The surface covered by this nanobody is a mostly greasy patch on an alpha/beta hydrolase from Streptomyces. It combines the first residues of the chain shown, which lead into a strand, with the faces of nearby helices and a loop close to the chain's end. A few charged arginines sit at its edge. All three binding loops (CDR1, CDR2 and CDR3) reach it. The structures are computed models, and each result is a calculated shift in binding that nobody has measured.

Target sequence: MVVAHSLGTVVAYEALCAERRHRDLTLVTLGSPLGIRNLVLDRLDPAPLSGRARWPGAVRAWTNVADGSDVVALVPELAPAFGEAVRDVRVHNGTHAHDARPYLTAAETGRAIAEALGMPGA

Starting nanobody, the first baseline: QVQLVESGGGLVQPGGSLRLSCAASGFEGEIIALAWFRQAPGKEREGVSWLIEGFGYTTYVDSVKDRFTISRHNANNTVYLQMNMLKPEDTAIYYCAAVELGSDSPPGGGMNYWGQGTQVTVSS

The predicted pose of the binder on its target:
Amino acid sequence: MVVAHSLGTVVAYEALCAERRHRDLTLVTLGSPLGIRNLVLDRLDPAPLSGRARWPGAVRAWTNVADGSDVVALVPELAPAFGEAVRDVRVHNGTHAHDARPYLTAAETGRAIAEALGMPGA
Amino acid sequence: QVQLVESGGGLVQPGGSLRLSCAASGFEGEIIALAWFRQAPGKEREGVSWLIEGFGYTTYVDSVKDRFTISRHNANNTVYLQMNMLKPEDTAIYYCAAVELGSDSPPGGGMNYWGQGTQVTVSS
Repeated sequence: MVVAHSLGTVVAYEALCAERRHRDLTLVTLGSPLGIRNLVLDRLDPAPLSGRARWPGAVRAWTNVADGSDVVALVPELAPAFGEAVRDVRVHNGTHAHDARPYLTAAETGRAIAEALGMPGA
Repeated sequence: QVQLVESGGGLVQPGGSLRLSCAASGFEGEIIALAWFRQAPGKEREGVSWLIEGFGYTTYVDSVKDRFTISRHNANNTVYLQMNMLKPEDTAIYYCAAVELGSDSPPGGGMNYWGQGTQVTVSS
């Protein structure tokens, strides 16, 4: 499993796309800028083709968690660009909408982690 | 560098109790999940108990539910597994494991880091 926040989600995406071994991983992205056209999405390695980004071959499941007031998660839903298999989840982090800790305390993030770890009752 | 060090294993009679400890150090990022696993002789390693830090959710495999309790003491960064009403079937090497924000899992695992293990033997 890989859990990443903010610009770390770009690093994680590109690393998981470059992974040659089939790893069957779960990816959890928190407050991600990946969907921002021109600044991030169109500059990824590998680059999108006709506005559609590559699904990372090492990833079996991807949950994306975003607060609509998070200025870094300007495009809070990633499924349109990265594929319908992305599970886009909205949260409400309060006044520090981009900070890692509010994302990590959200029940939706906890459920994604529990599922990725194979926890009973997940 | 990250280290997980288990202690508190030993020999105990059926019906007895043990408390395992896991001292965690060297994390640069947030610890987001903690777990105990065990491996009995000739068996695959299995998950026993999990704790998700941010949400505070805990769970257990059915075979140890109501007998084992996972907890964390933030002041000394230690994870515990309280094991009560121990049975011969609980005999195994017990491993502590953790997930850190931003870390990549080893191939084939969900956890980023593993301890060396501590032996628990339940026998007359």

Both chains are numbered sequentially from their first residue, not by an antibody scheme. In the starting model, Ile52 and Phe55 of CDR2 lie against target Ala107, Gly110, Ile113 and Ala114, while Tyr57 and Thr59 meet target Met119. CDR3 runs along target Met1, Val2 and Val3.

## Leucine 101 to phenylalanine, glycine 109 to leucine

This candidate paired two CDR3 replacements and was strongly disfavored by the calculation, so the baseline stayed. Leu101 had rested on target Val3; Phe101 spread over Val3, Ala4, His5, Ala100 and Leu104. Residue 109 had no lasting contact before or after. Elsewhere, binder Glu30 lost target Leu104, and binder Asp104 lost Val2 and its salt bridge with Arg23. The larger ring may have cost more than it gained, though the pair cannot be separated.

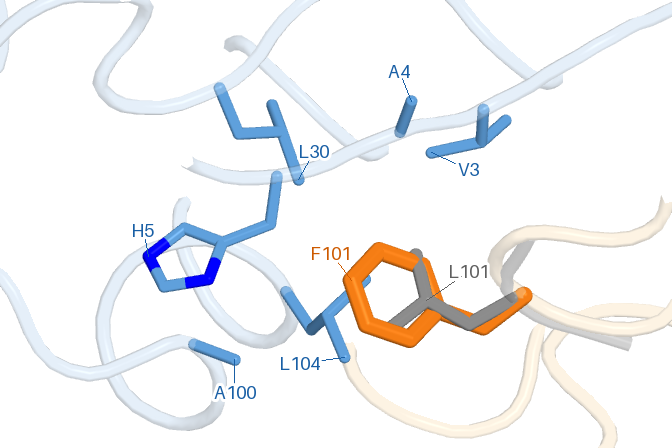
Leucine 101 to phenylalanine, with the old side chain in gray, the new one in orange and target residues, including Val3, His5 and Leu104, in blue. Throughout, dashed lines are the polar contacts of just the one model drawn; only those that persist from model to model count as bonds in the text.

## Glycine 54 to tyrosine, glycine 110 to valine

Strongly disfavored by the calculation, this candidate replaced one glycine in CDR2 and one in CDR3, and the baseline was kept. Gly54 had only grazed target Leu104 and Thr105, whereas Tyr54 lay against both and Arg101. Gly110 had grazed Met1 and Leu117, and Val110 held neither steadily. Added bulk at one or both sites was probably poorly tolerated, despite the extra contacts at 54.

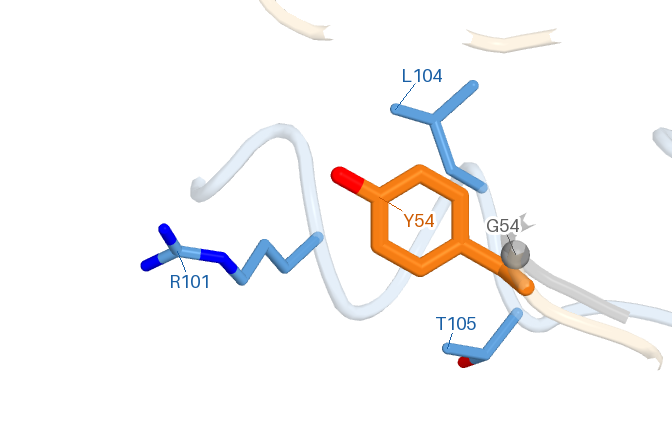
Glycine 54 to tyrosine, beside target Arg101, Leu104 and Thr105.

## Alanine 33 to leucine

The calculation strongly disfavored this single CDR1 replacement, leaving the baseline unchanged. Ala33 is small and only brushed target Leu117. With Leu33 the modelling gave no dependable placement of the binder, so there are no new contacts to read. Leucine suits a greasy surface in polarity, which makes its size the likelier problem.

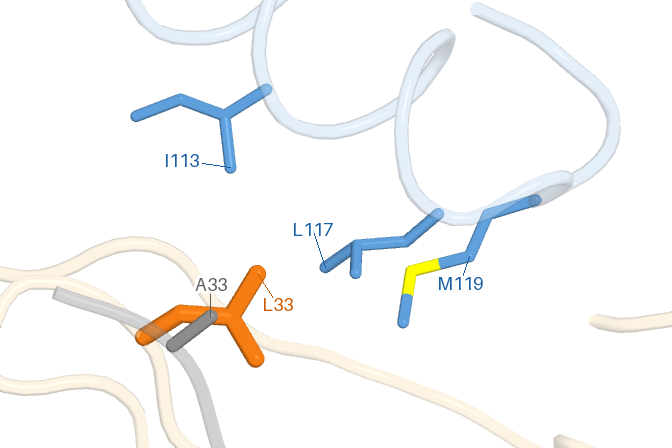
Alanine 33 to leucine, near target Ile113, Leu117 and Met119.

## Isoleucine 52 to threonine, tyrosine 57 to arginine

Two CDR2 replacements were made together here, and the candidate was strongly disfavored by the calculation; the baseline remained. Ile52 had been buried among target Gly110, Ile113, Ala114 and Met119, and Tyr57 had covered Met119. Neither Thr52 nor Arg57 kept a lasting contact, and the whole modelled binder moved. Swapping greasy and aromatic surface for polar and charged groups probably removed much of what held CDR2 in place.

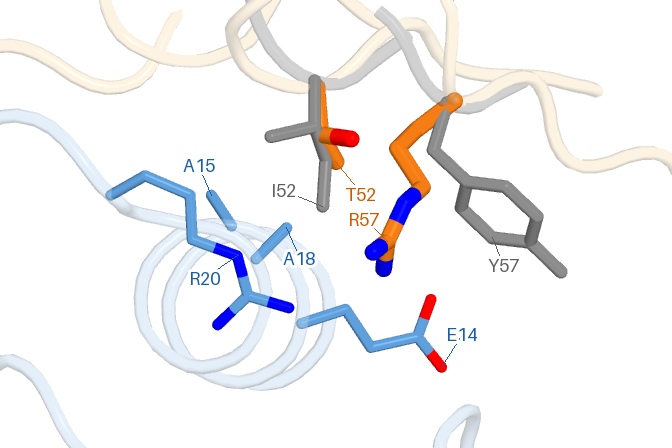
Isoleucine 52 to threonine and tyrosine 57 to arginine, with the old binder laid onto the new pose and target Glu14, Ala15, Ala18 and Arg20 drawn.

## Alanine 33 to tyrosine

Tyrosine at CDR1 position 33 was strongly disfavored by the calculation, and the baseline did not change. The starting Ala33 made only a faint contact with target Leu117, and the model with Tyr33 was too uncertain to show what replaced it. Like leucine at this position, tyrosine is much larger than alanine, which again suggests limited room.

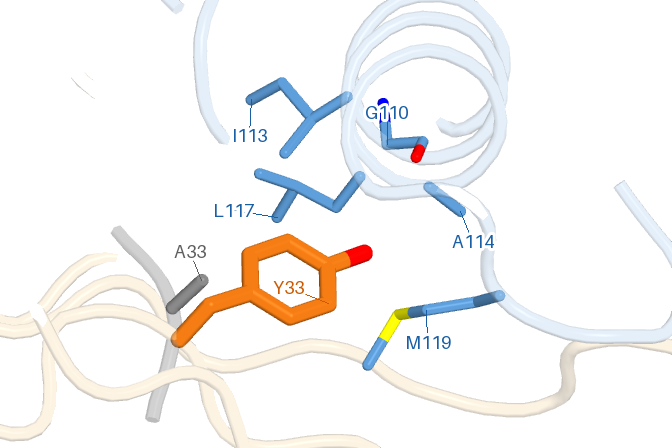
Alanine 33 to tyrosine, near target Gly110, Ile113, Ala114, Leu117 and Met119.

## Leucine 101 to tyrosine

Made alone, this CDR3 replacement was strongly disfavored by the calculation, so the baseline carried on. Leu101 rested on target Val3; no reliable position emerged for Tyr101. Tyrosine is bulkier than leucine and brings a polar hydroxyl group to a greasy spot. Since phenylalanine also fared badly here, albeit with a second replacement, size may matter more than polarity.

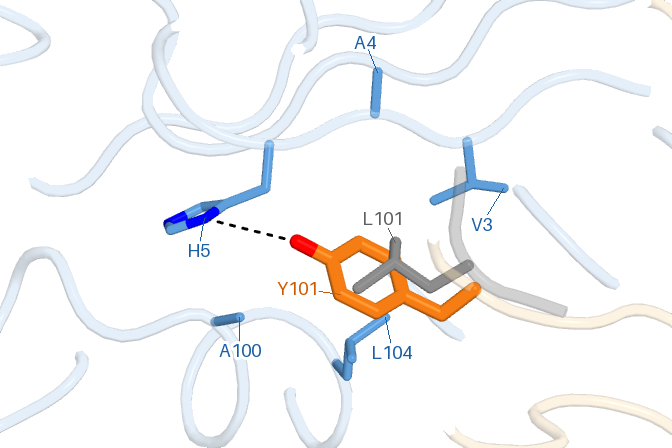
Leucine 101 to tyrosine, near target Val3, Ala4, His5, Ala100 and Leu104.

## Serine 105 to arginine, glycine 109 to leucine

This pair of CDR3 replacements was neither favored nor disfavored by the calculation, and the baseline was retained. The side chain of Ser105 had hydrogen-bonded to the backbone of target Met1, and its own backbone had bonded to Arg23; Arg105 kept no lasting contact. Leu109 grazed Leu117. Binder Glu30 lost Leu104, and Asp104 lost Val2 and its salt bridge with Arg23. A new backbone hydrogen bond between binder Gly110 and Met1 may have offset part of this.

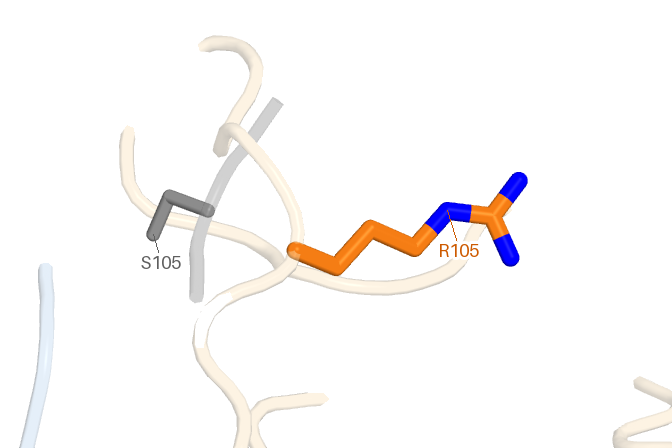
Serine 105 to arginine, with the old binder laid onto the new pose and no target residue close enough to be drawn.

## Glutamate 30 to aspartate, proline 106 to isoleucine

One CDR1 and one CDR3 replacement made up this candidate, which was favored by the calculation and became the new baseline. Asp30 kept the contact with target Leu104 but lost the salt bridge that Glu30 had made with Arg101. Pro106 had only skimmed Arg23, while Ile106 settled on His22 and Leu25. Trp50 gained Leu117, Leu101 gained His5, and Gly110 gained a backbone bond with Met1. Binder Asp104 lost Val2 and Arg23, and Ser105 lost its side-chain bond to Met1. The greasy contact made by Ile106 is a plausible source of the gain, but the two replacements were not tested apart.

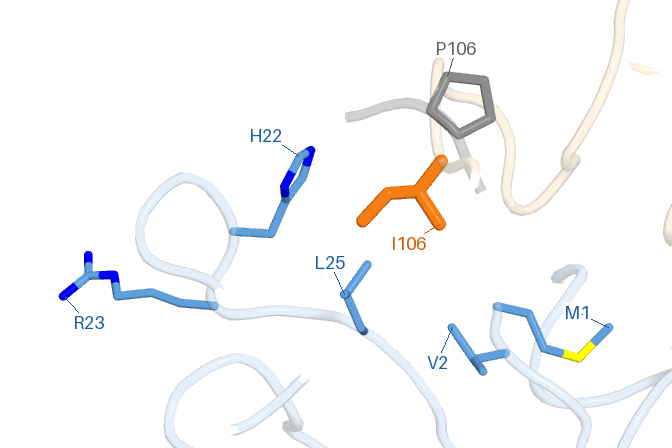
Proline 106 to isoleucine, with target Met1, Val2, His22, Arg23 and Leu25 drawn.

## Serine 103 to asparagine

Asparagine at CDR3 position 103 was disfavored by the calculation, though not drastically, and the baseline held. Ser103 had lightly touched target Val2 and Val3; Asn103 touched those and Met1 just as lightly. Binder Asp104 regained Val2, but Ile106 lost His22 and Asn112 lost its side-chain hydrogen bond to the backbone of Met1. A larger polar group probably offers little to the two valines.

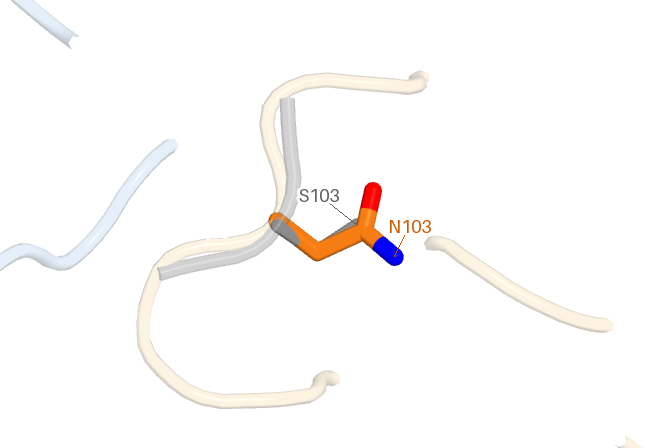
Serine 103 to asparagine, with no target residue close enough to be drawn.

## Isoleucine 52 to leucine, glycine 109 to valine

Strong disfavor from the calculation met this pairing of a CDR2 and a CDR3 replacement, and the baseline stayed in place. Ile52 sat among target Gly110, Ile113, Ala114 and Met119, and Gly109 grazed Leu117. The new model was not trustworthy enough to give contacts for either residue. Leucine matches isoleucine in size and greasiness, so the old contacts do not explain the result, and Val109 may share the blame.

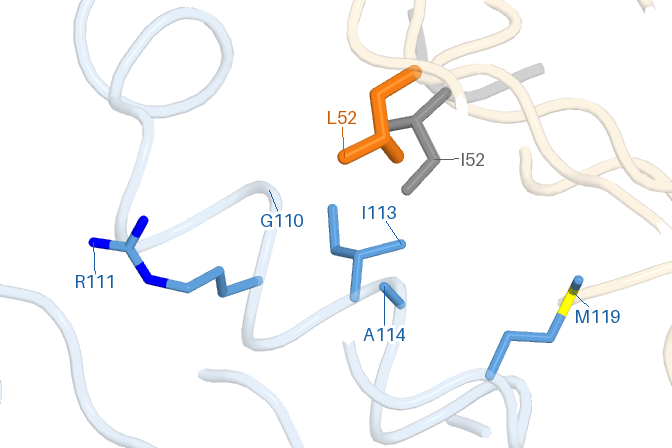
Isoleucine 52 to leucine, near target Gly110, Arg111, Ile113, Ala114 and Met119.

## Tyrosine 57 to glutamine, threonine 59 to glutamine

Both replacements fell in CDR2, and together they were strongly disfavored by the calculation; the baseline was unchanged. Tyr57 and Thr59 each lay against target Met119, and no confident model showed where the glutamines would go. Losing the aromatic ring of Tyr57 for a polar side chain probably weakened the predicted cover over greasy Met119, although the share due to Thr59 is unknown.

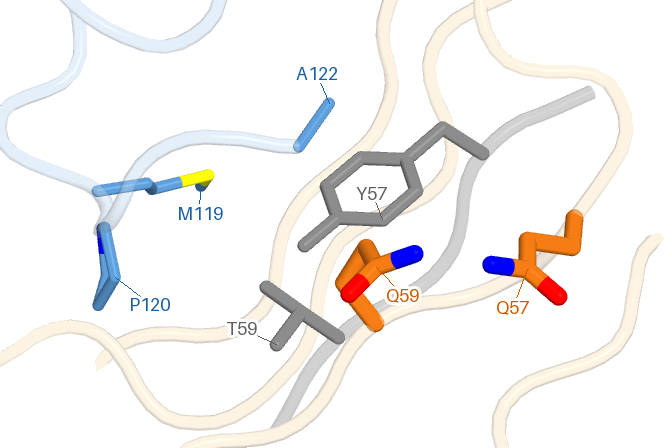
Tyrosine 57 and threonine 59 to glutamine, near target Met119, Pro120 and Ala122.

## Glycine 54 to leucine

This lone CDR2 replacement was disfavored by the calculation, and the baseline kept its glycine. Gly54 only skimmed target Leu104 and Thr105, while Leu54 pressed on Arg101 and Leu104. In exchange, Ile106 in CDR3 lost His22. As with tyrosine at 54, more contact did not bring a better prediction, which hints that a bulky side chain is unwelcome here.

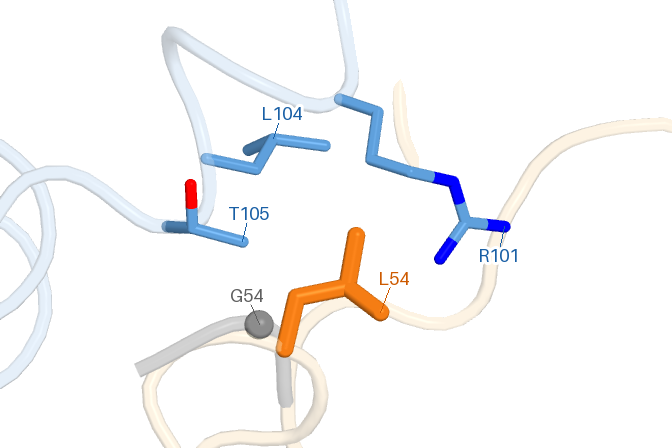
Glycine 54 to leucine, beside target Arg101, Leu104 and Thr105.

## Isoleucine 32 to threonine, isoleucine 52 to proline

A CDR1 and a CDR2 isoleucine were replaced at once, and the candidate was strongly disfavored by the calculation. The baseline was not altered. Ile32 covered target Val3 and Leu104, and Ile52 filled the space by Gly110, Ile113, Ala114 and Met119. The complex could not be modelled with confidence afterwards. Both replacements shrink greasy surface at a greasy site, a likely but inseparable cause.

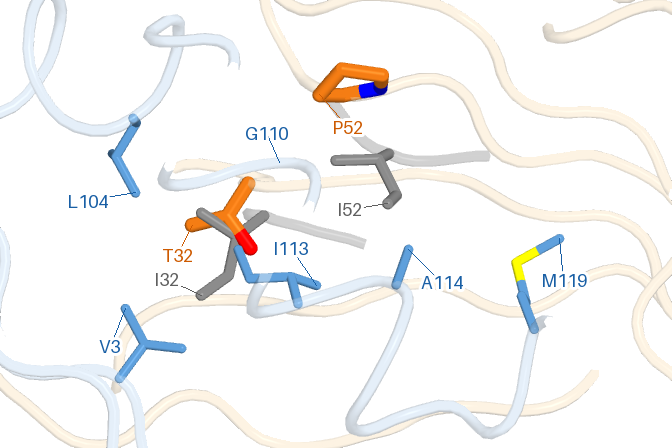
Isoleucine 32 to threonine and isoleucine 52 to proline, near target Val3, Leu104, Gly110, Ile113, Ala114 and Met119.

## Glycine 54 to proline, asparagine 112 to aspartate

The calculation strongly disfavored this combination of CDR2 and CDR3 replacements, and the baseline survived. Gly54 made faint contact with target Leu104 and Thr105, and the Asn112 side chain hydrogen-bonded to the backbone of Met1. Neither new residue had a dependable modelled position. Aspartate brings a negative charge where asparagine is neutral, which may have upset that bond, but Pro54 could equally be responsible.

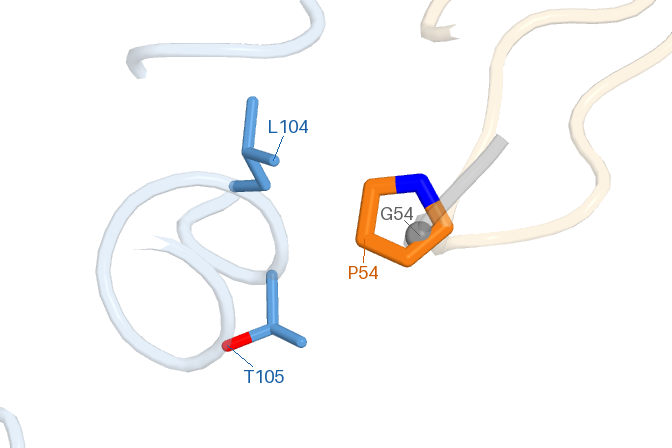
Glycine 54 to proline, near target Leu104 and Thr105.

## Isoleucine 52 to phenylalanine, asparagine 112 to serine

With one replacement in CDR2 and one in CDR3, this candidate was strongly disfavored by the calculation, and the baseline was left alone. Ile52 fitted among target Gly110, Ile113, Ala114 and Met119, and Asn112 bonded through its side chain to the backbone of Met1. The new arrangement could not be modelled reliably. Phenylalanine may be too large for the first site and serine too short for the second.

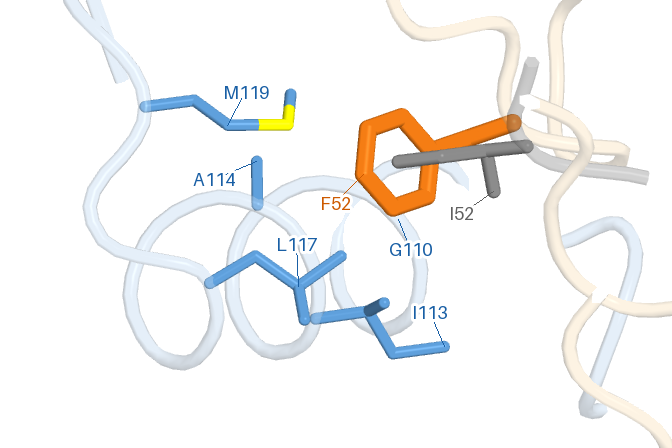
Isoleucine 52 to phenylalanine, near target Gly110, Ile113, Ala114, Leu117 and Met119.

## Proline 107 to glycine

Favored by the calculation, this single CDR3 replacement became the new baseline. Neither Pro107 nor Gly107 had a lasting contact with the target. The visible change was nearby, where binder Met111 came to rest on target Leu117. The smaller glycine may have let CDR3 settle differently, but the contacts alone do not establish this.

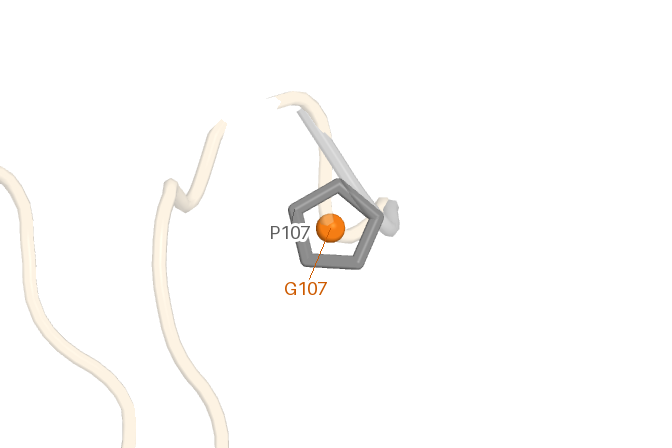
Proline 107 to glycine, with no target residue close enough to be drawn.

## Aspartate 30 to lysine, glycine 54 to arginine

This candidate put positive charges in CDR1 and CDR2 and was strongly disfavored by the calculation, so the baseline stood. Asp30 had grazed target Leu104, and Gly54 had grazed Leu104 and Thr105. No believable pose came back for Lys30 or Arg54. Target Arg101 lies close to both positions, so repulsion between like charges is a reasonable guess.

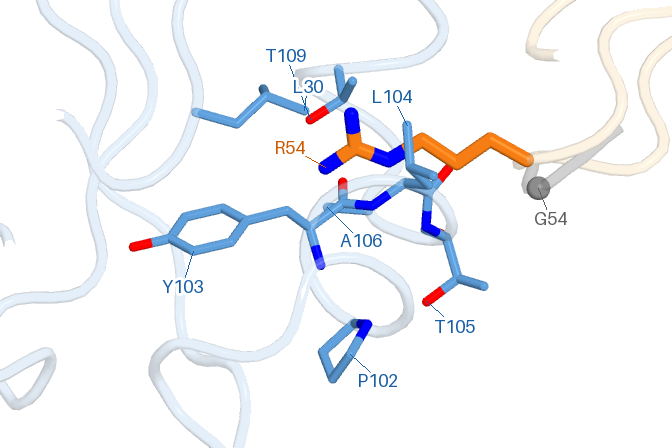
Glycine 54 to arginine, with the variant laid onto the earlier design's pose and target residues including Leu30, Leu104 and Thr105 drawn.

## The best design

The best design overall carries Asp30, Ile106 and Gly107, and the calculation favored it over the starting nanobody: QVQLVESGGGLVQPGGSLRLSCAASGFEGDIIALAWFRQAPGKEREGVSWLIEGFGYTTYVDSVKDRFTISRHNANNTVYLQMNMLKPEDTAIYYCAAVELGSDSIGGGGMNYWGQGTQVTVSS

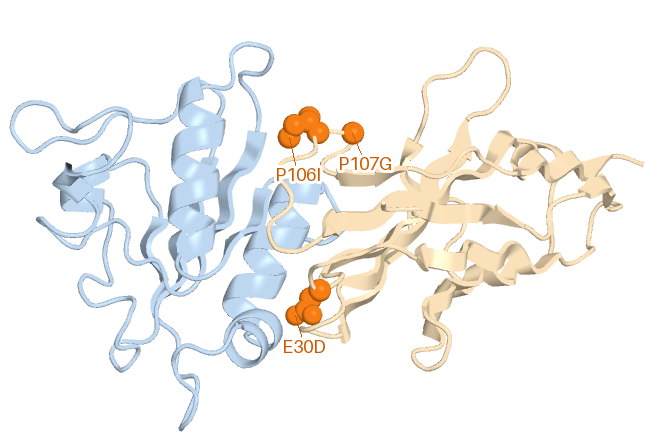
The whole final complex, with the target in pale blue, the binder in pale orange and the side chains that differ from the start as orange spheres.

## What this target wants from a binder

The predictions favor a greasy, closely fitted interface. Ile52 is its modelled center, and threonine, leucine, proline and phenylalanine all failed there, though always beside a second replacement. Ile32 covers target Val3 and Leu104, and Tyr57 covers Met119; polar or charged substitutes did poorly in combinations. Leu101 should stay, since tyrosine alone was strongly disfavored.

Small residues matter too. Position 33 favors alanine over leucine or tyrosine. Position 54 favors glycine: leucine alone was disfavored, and tyrosine, proline and arginine failed in pairs. In CDR3, isoleucine at 106 appears useful against target His22 and Leu25, although it arrived with Asp30, while glycine at 107 was favored on its own. Asn112 is worth keeping for its modelled bond to Met1, with the caution that its replacements were never tested alone. Avoid extra bulk at 33 and 54, polar swaps at the greasy contacts, and added positive charge near target Arg101.